# Side-chain swaps in a minibinder against an SRPBCC family protein

The target was an SRPBCC family protein from Roseobacteraceae.

Target sequence: MGADAISGPKAVVTGTAHGALAEVWERFVFVELPDVFPNPKGPIPAVVAVEDQDGRWDTVGRSRTVVLADGMRVHEEITHSNPTGGAPAQGRAEFGYTVSNFTGPLSWLVREAHGTWVFEDQGPDTHITWTYQFCPTHTLARPLAAAIIMLFWQRYMRDGMQNVTRITGQSKTQTGSGSATPRTA

Starting binder: MPTVTLEGDARDAGRIAEELRRFLRENPGMAFLFEAEITLRDPATGESKTLKLRWVAASEEEKEDTVEFVRILAATPVAGLRFRVTARERPQ

All structures and effects on binding were computed predictions, and none was measured.

## 1. W55L/E61W

In the starting design, the first parent, binder Trp55 lay against target Gly42 and Pro43, and binder Glu61 formed a salt bridge with target Arg155. The swaps gave a large predicted loss. The variant could not be placed reliably on the target. A smaller side chain at 55 and a missing charge at 61 may both have contributed.

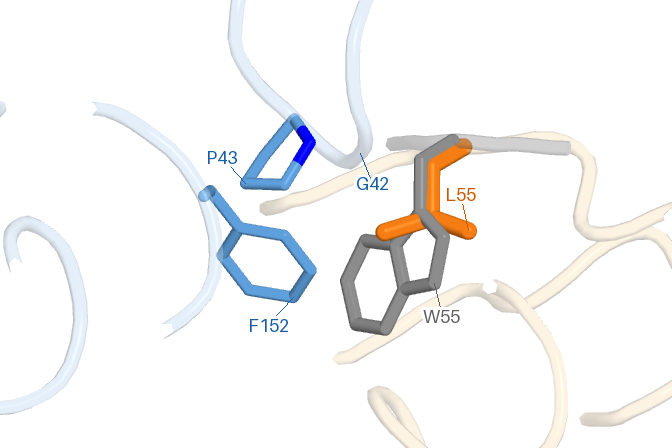
W55L laid onto the parent's pose near target Gly42, Pro43 and Phe152, with the old side chain gray, the new one orange and target residues blue. Dashes in these pictures mark polar contacts in a single prediction; some don't hold up in repeat predictions, and the text doesn't count them.

## 2. L40Y/E61K

Binder Leu40, on strand 2, only grazed target Leu144, while Glu61, on helix 2, paired with target Arg155. The predicted loss was large, and no dependable binding mode emerged. Lysine may have repelled the arginine, but its effect could not be separated from that of the bulkier tyrosine.

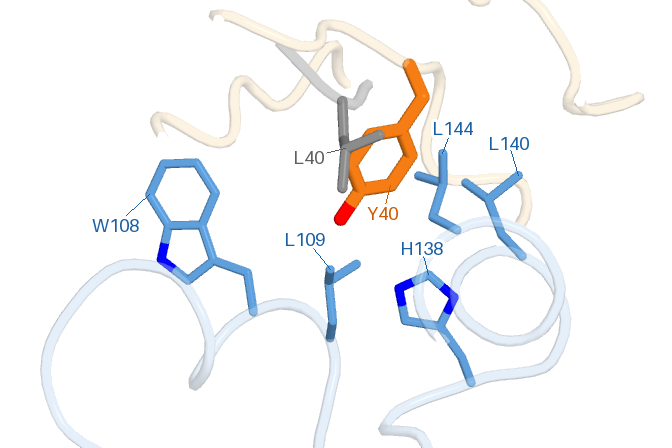
L40Y with target Trp108, Leu109, Leu140 and Leu144.

## 3. D65K/F69M

On binder helix 2, Asp65 formed a salt bridge with target Arg155, and Phe69 nestled against target Ile148, Leu151 and Phe152. A large predicted loss followed, leaving the binder's placement uncertain. Charge reversal, removal of the aromatic ring or both could have been responsible.

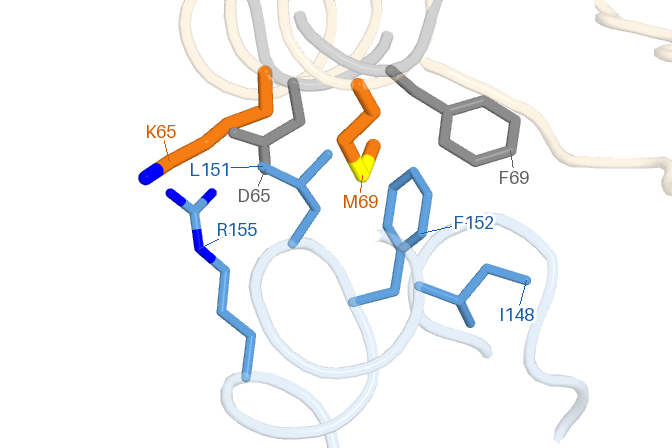
D65K/F69M laid onto the parent's pose, with target Ile148, Leu151, Phe152 and Arg155.

## 4. K52W

Binder Lys52, on strand 3, scarcely reached target Pro105. Predicted binding was essentially unchanged, and the parent was kept. Tryptophan made the same marginal contact, although binder Phe69 picked up target Leu144. The large ring apparently had little target surface to cover from this position.

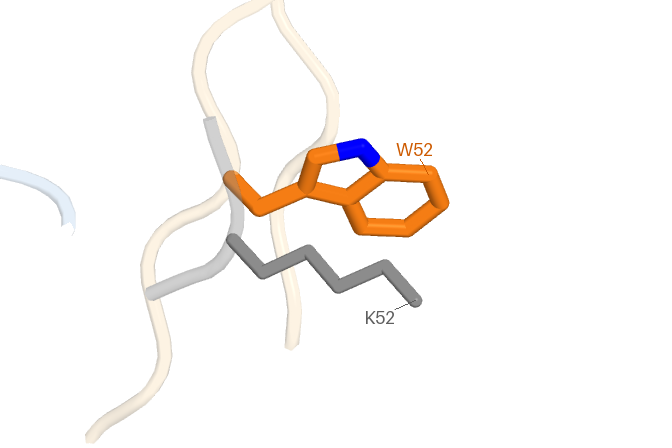
K52W, with no target residue close enough to draw.

## 5. F69Y

Binder Phe69 sat against the hydrophobic patch of target Ile148, Leu151 and Phe152. Adding a hydroxyl brought a predicted loss. Tyr69 kept target Leu151 and Phe152 but gave up Ile148, and binder Val78 came away from target Leu140 and Pro143. The polar group probably suited this patch poorly and shifted the fit.

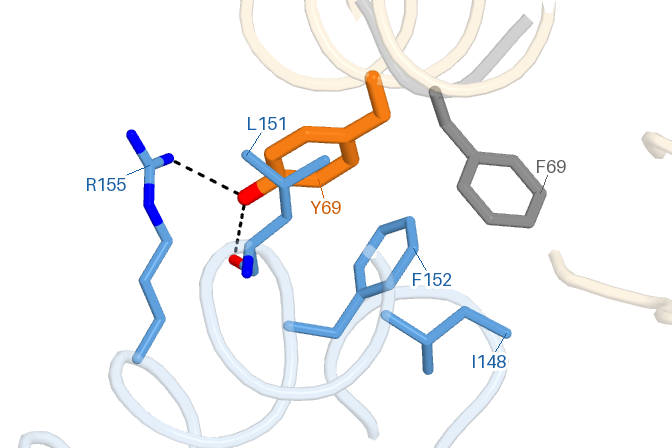
F69Y with target Ile148, Leu151, Phe152 and Arg155.

## 6. L51K

Binder Leu51, on strand 3, touched target Pro105 and Leu109. The swap was predicted to be neutral and was not retained. Lys51 leaned on target Trp108, which binder Lys49 released. Binder Trp55 and Phe69 gained contacts while Leu53 and Val78 lost some, so the rearrangements may have cancelled out.

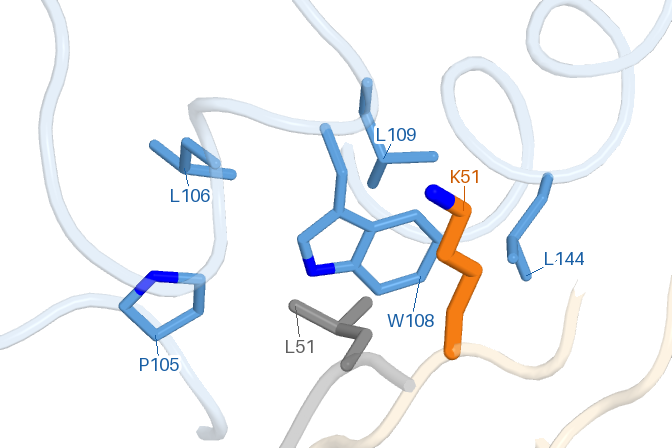
L51K with target Pro105, Trp108 and Leu109.

## 7. T50I/E60P

Binder Thr50, on strand 3, brushed target Trp108, and Glu60, on helix 2, had no consistent partner. Neither a gain nor a loss was predicted, so the parent stayed. Ile50 still only skimmed Trp108 and Pro60 found no partner, suggesting that both positions were peripheral.

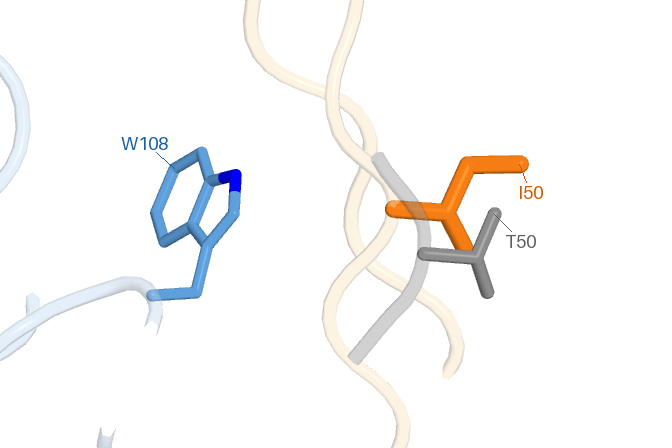
T50I beside target Trp108.

## 8. K49P

Binder Lys49, on strand 3, rested on target Trp108. Predicted binding held level, and the swap was set aside. Pro49 also met the indole, so a positive charge seemed unnecessary here. Binder Phe69 gained target Ala147, while binder Ile72 and Val78 lost target Leu151 and Pro143, respectively.

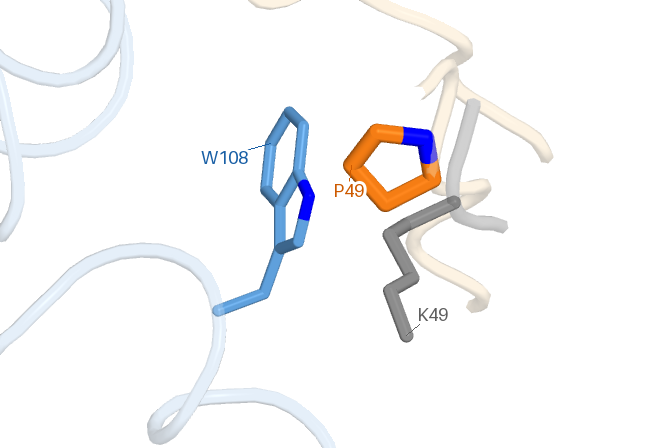
K49P beside target Trp108.

## 9. P77N

Binder Pro77 lay in the loop after helix 2, without lasting contact with the target. The swap produced a predicted gain, and this variant became the parent. Asn77 did not engage the target either, but binder Trp55 gained target Phe152 and binder Leu53 left target Pro43. Releasing proline's backbone constraint may have let the binder settle differently, though the contacts gave no clear explanation.

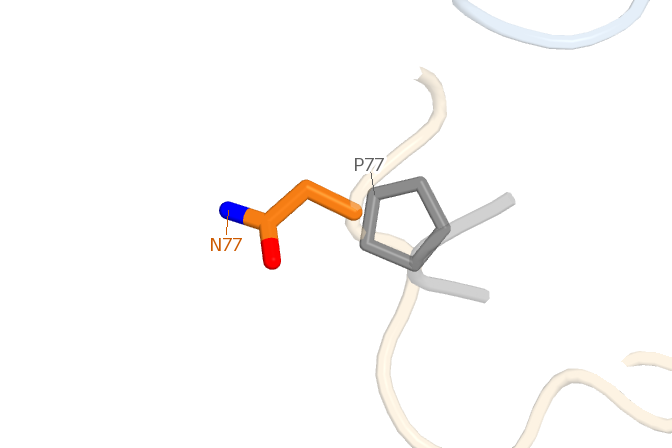
P77N, with no target residue near enough to show.

## 10. F69S/L73W

In the new parent, binder Phe69 touched target Leu144, Leu151 and Phe152, while Leu73, a helical turn away, just reached Leu144. The result was a large predicted loss. Ser69 retained only target Phe152, Trp73 reached target Ile148 and Phe152, and binder Thr76 lost target Pro143, among other shifts. The new ring apparently could not replace the one removed, although neither swap was tested alone.

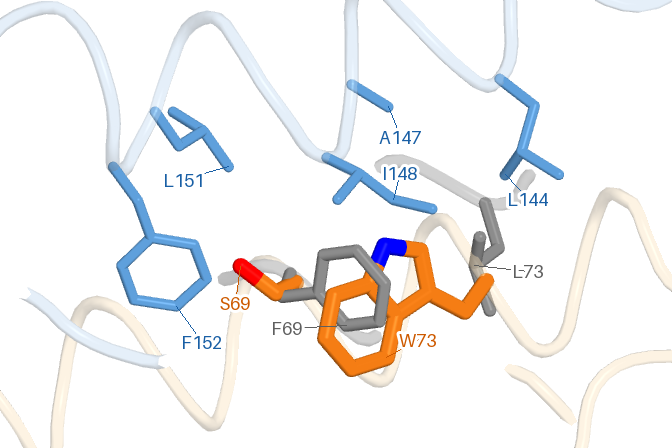
F69S/L73W with target Leu144, Ile148, Leu151 and Phe152.

## 11. K52L/W55H

On binder strand 3, Lys52 grazed target Pro105, and Trp55 spanned target Gly42, Pro43 and Phe152. This pair incurred a large predicted loss. Leu52 remained marginal, while His55 kept Gly42 and Pro43 but lost Phe152. Since position 52 had tolerated tryptophan, the smaller, more polar histidine was the likelier cause.

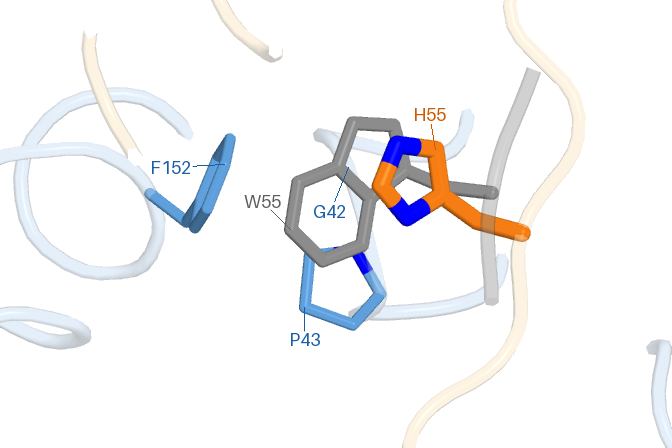
W55H with target Gly42, Pro43 and Phe152.

## 12. K52P/T76V

Binder Lys52 hardly met target Pro105, whereas Thr76, in the loop after helix 2, rested against target Pro143. Together the swaps yielded a predicted gain, and both were carried forward. Pro52 stayed at the margin, Val76 touched target Leu144 as well as Pro143, and binder Ile72 lost target Ala147. Trading threonine's hydroxyl for a methyl plausibly suited this nonpolar surface, but the proline may also have contributed.

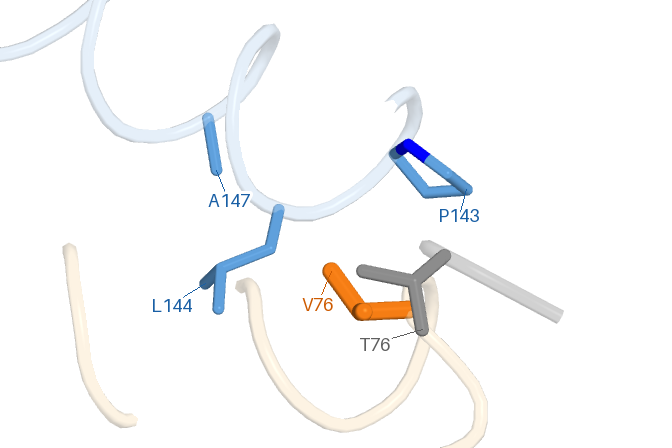
T76V with target Pro143, Leu144 and Ala147.

## 13. W55L

Binder Trp55 still covered target Gly42, Pro43 and Phe152. On its own, the swap led to a predicted loss. Leu55 kept the same partners, and binder Glu62 even gained a salt bridge with target Lys41, so the contacts alone did not explain the result. Leucine probably filled the site less completely than the broad indole.

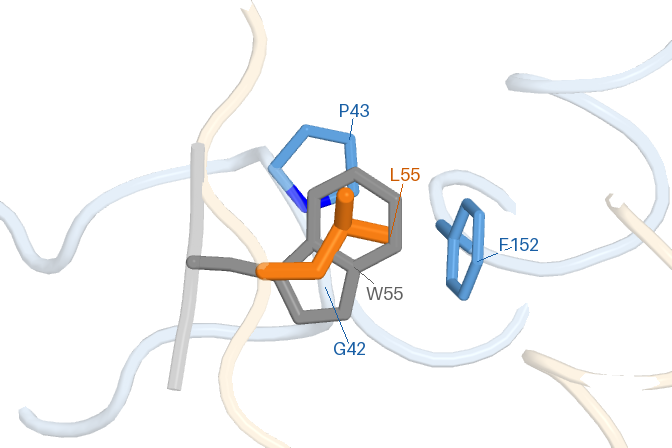
W55L with target Gly42, Pro43 and Phe152.

## 14. R41L/E62F

Binder Arg41, on strand 2, lightly touched target Leu140, and Glu62, on helix 2, had no regular partner. The variant showed a predicted loss. Leu41 remained peripheral, but Phe62 moved onto target Gly42, Pro43 and Phe152. Binder Trp55, Phe69 and Val76 lost target Gly42, Phe152 and Leu144, respectively. Despite new contacts elsewhere, the added ring may have crowded a site that was already occupied.

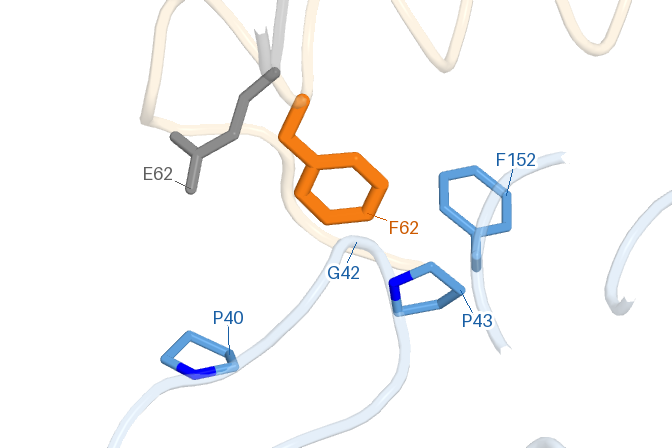
E62F with target Pro40, Gly42, Pro43 and Phe152.

## 15. L40V/A44R/I72R

Binder Leu40 now lay against target Trp108, loop residue Ala44 had no stable contact, and Ile72, on helix 2, touched target Met150 and Leu151. A predicted gain made this variant the parent. Val40 kept Trp108, Arg44 brushed target His138, and Arg72 kept only Leu151, presumably through its aliphatic stem. Binder Leu53 gained target Ile148 and binder Asp65 packed against target Arg155, while binder Phe69 lost target Leu144 and Leu151. These mixed changes offered no clear cause, and no single swap could be credited.

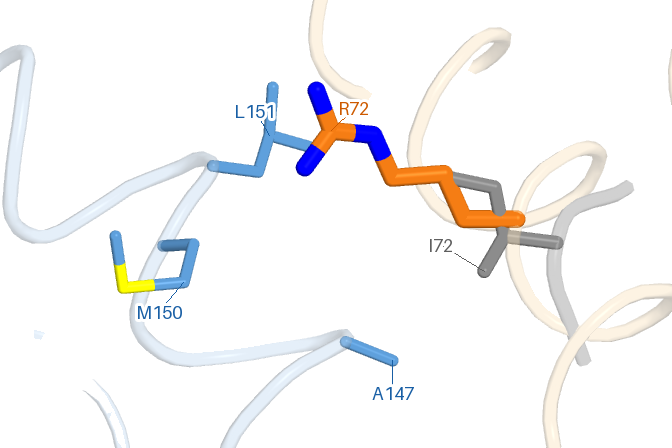
I72R with target Ala147, Met150 and Leu151.

## 16. M1G

Met1, at the binder's amino terminus, had no persistent contact with the target. Replacing it gave a predicted loss, and the parent was retained. Gly1 was equally uninvolved, so the contacts left this result unexplained.

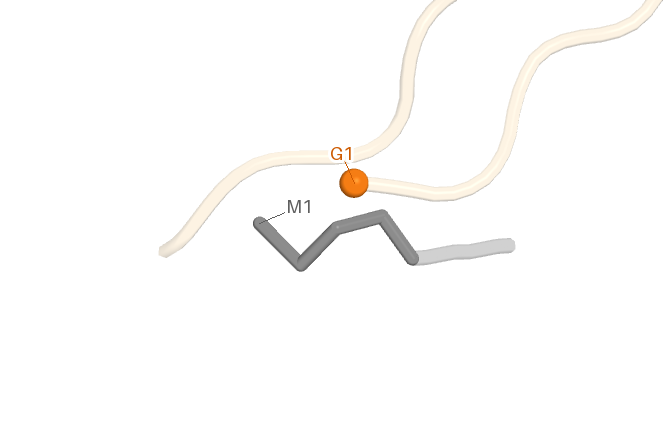
M1G, with no target residue within drawing range.

## The final design and what the target favors

The best design was variant 15, which carried L40V/A44R/K52P/I72R/T76V/P77N and showed a large predicted gain over the start, with a confidently modelled interface.

Final binder: MPTVTLEGDARDAGRIAEELRRFLRENPGMAFLFEAEITVRDPRTGESKTLPLRWVAASEEEKEDTVEFVRRLAAVNVAGLRFRVTARERPQ

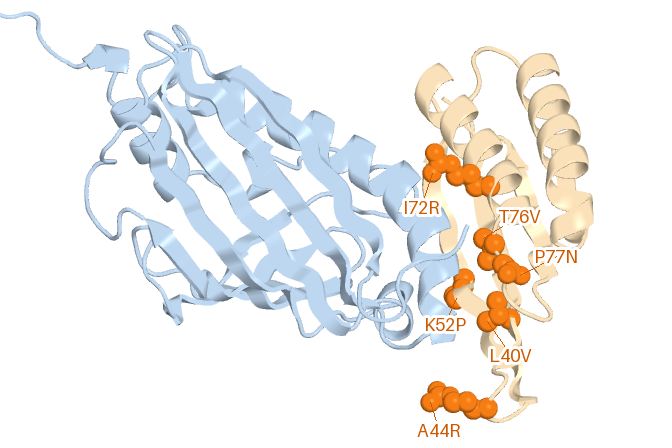
The whole final complex, with the target pale blue, the binder pale orange and side chains that differ from the start as orange spheres.

The predictions favored an interface built around aromatic side chains at binder positions 55 and 69. Tryptophan at 55 covered target Gly42, Pro43 and Phe152, and phenylalanine at 69 met target Ile148 and Phe152. Acidic residues at binder 61 and 65 paired with target Arg155 and appeared worth keeping, although they were only ever replaced alongside other swaps.

Around this core, the best design placed nonpolar binder residues, including Ile38, Val76 and Val78, over target Leu140, Pro143 and Leu144. Asparagine was favored over proline at binder 77, whereas the other retained swaps were supported only in combination. Binder positions 49 to 52, near target Pro105 and Trp108, accepted varied chemistry.

The predictions argued against shrinking binder Trp55 or adding a hydroxyl to Phe69. Less directly, they also disfavored removing the ring at 69, putting positive charge opposite target Arg155, and adding a ring at binder 62, where Trp55 already covered the surface.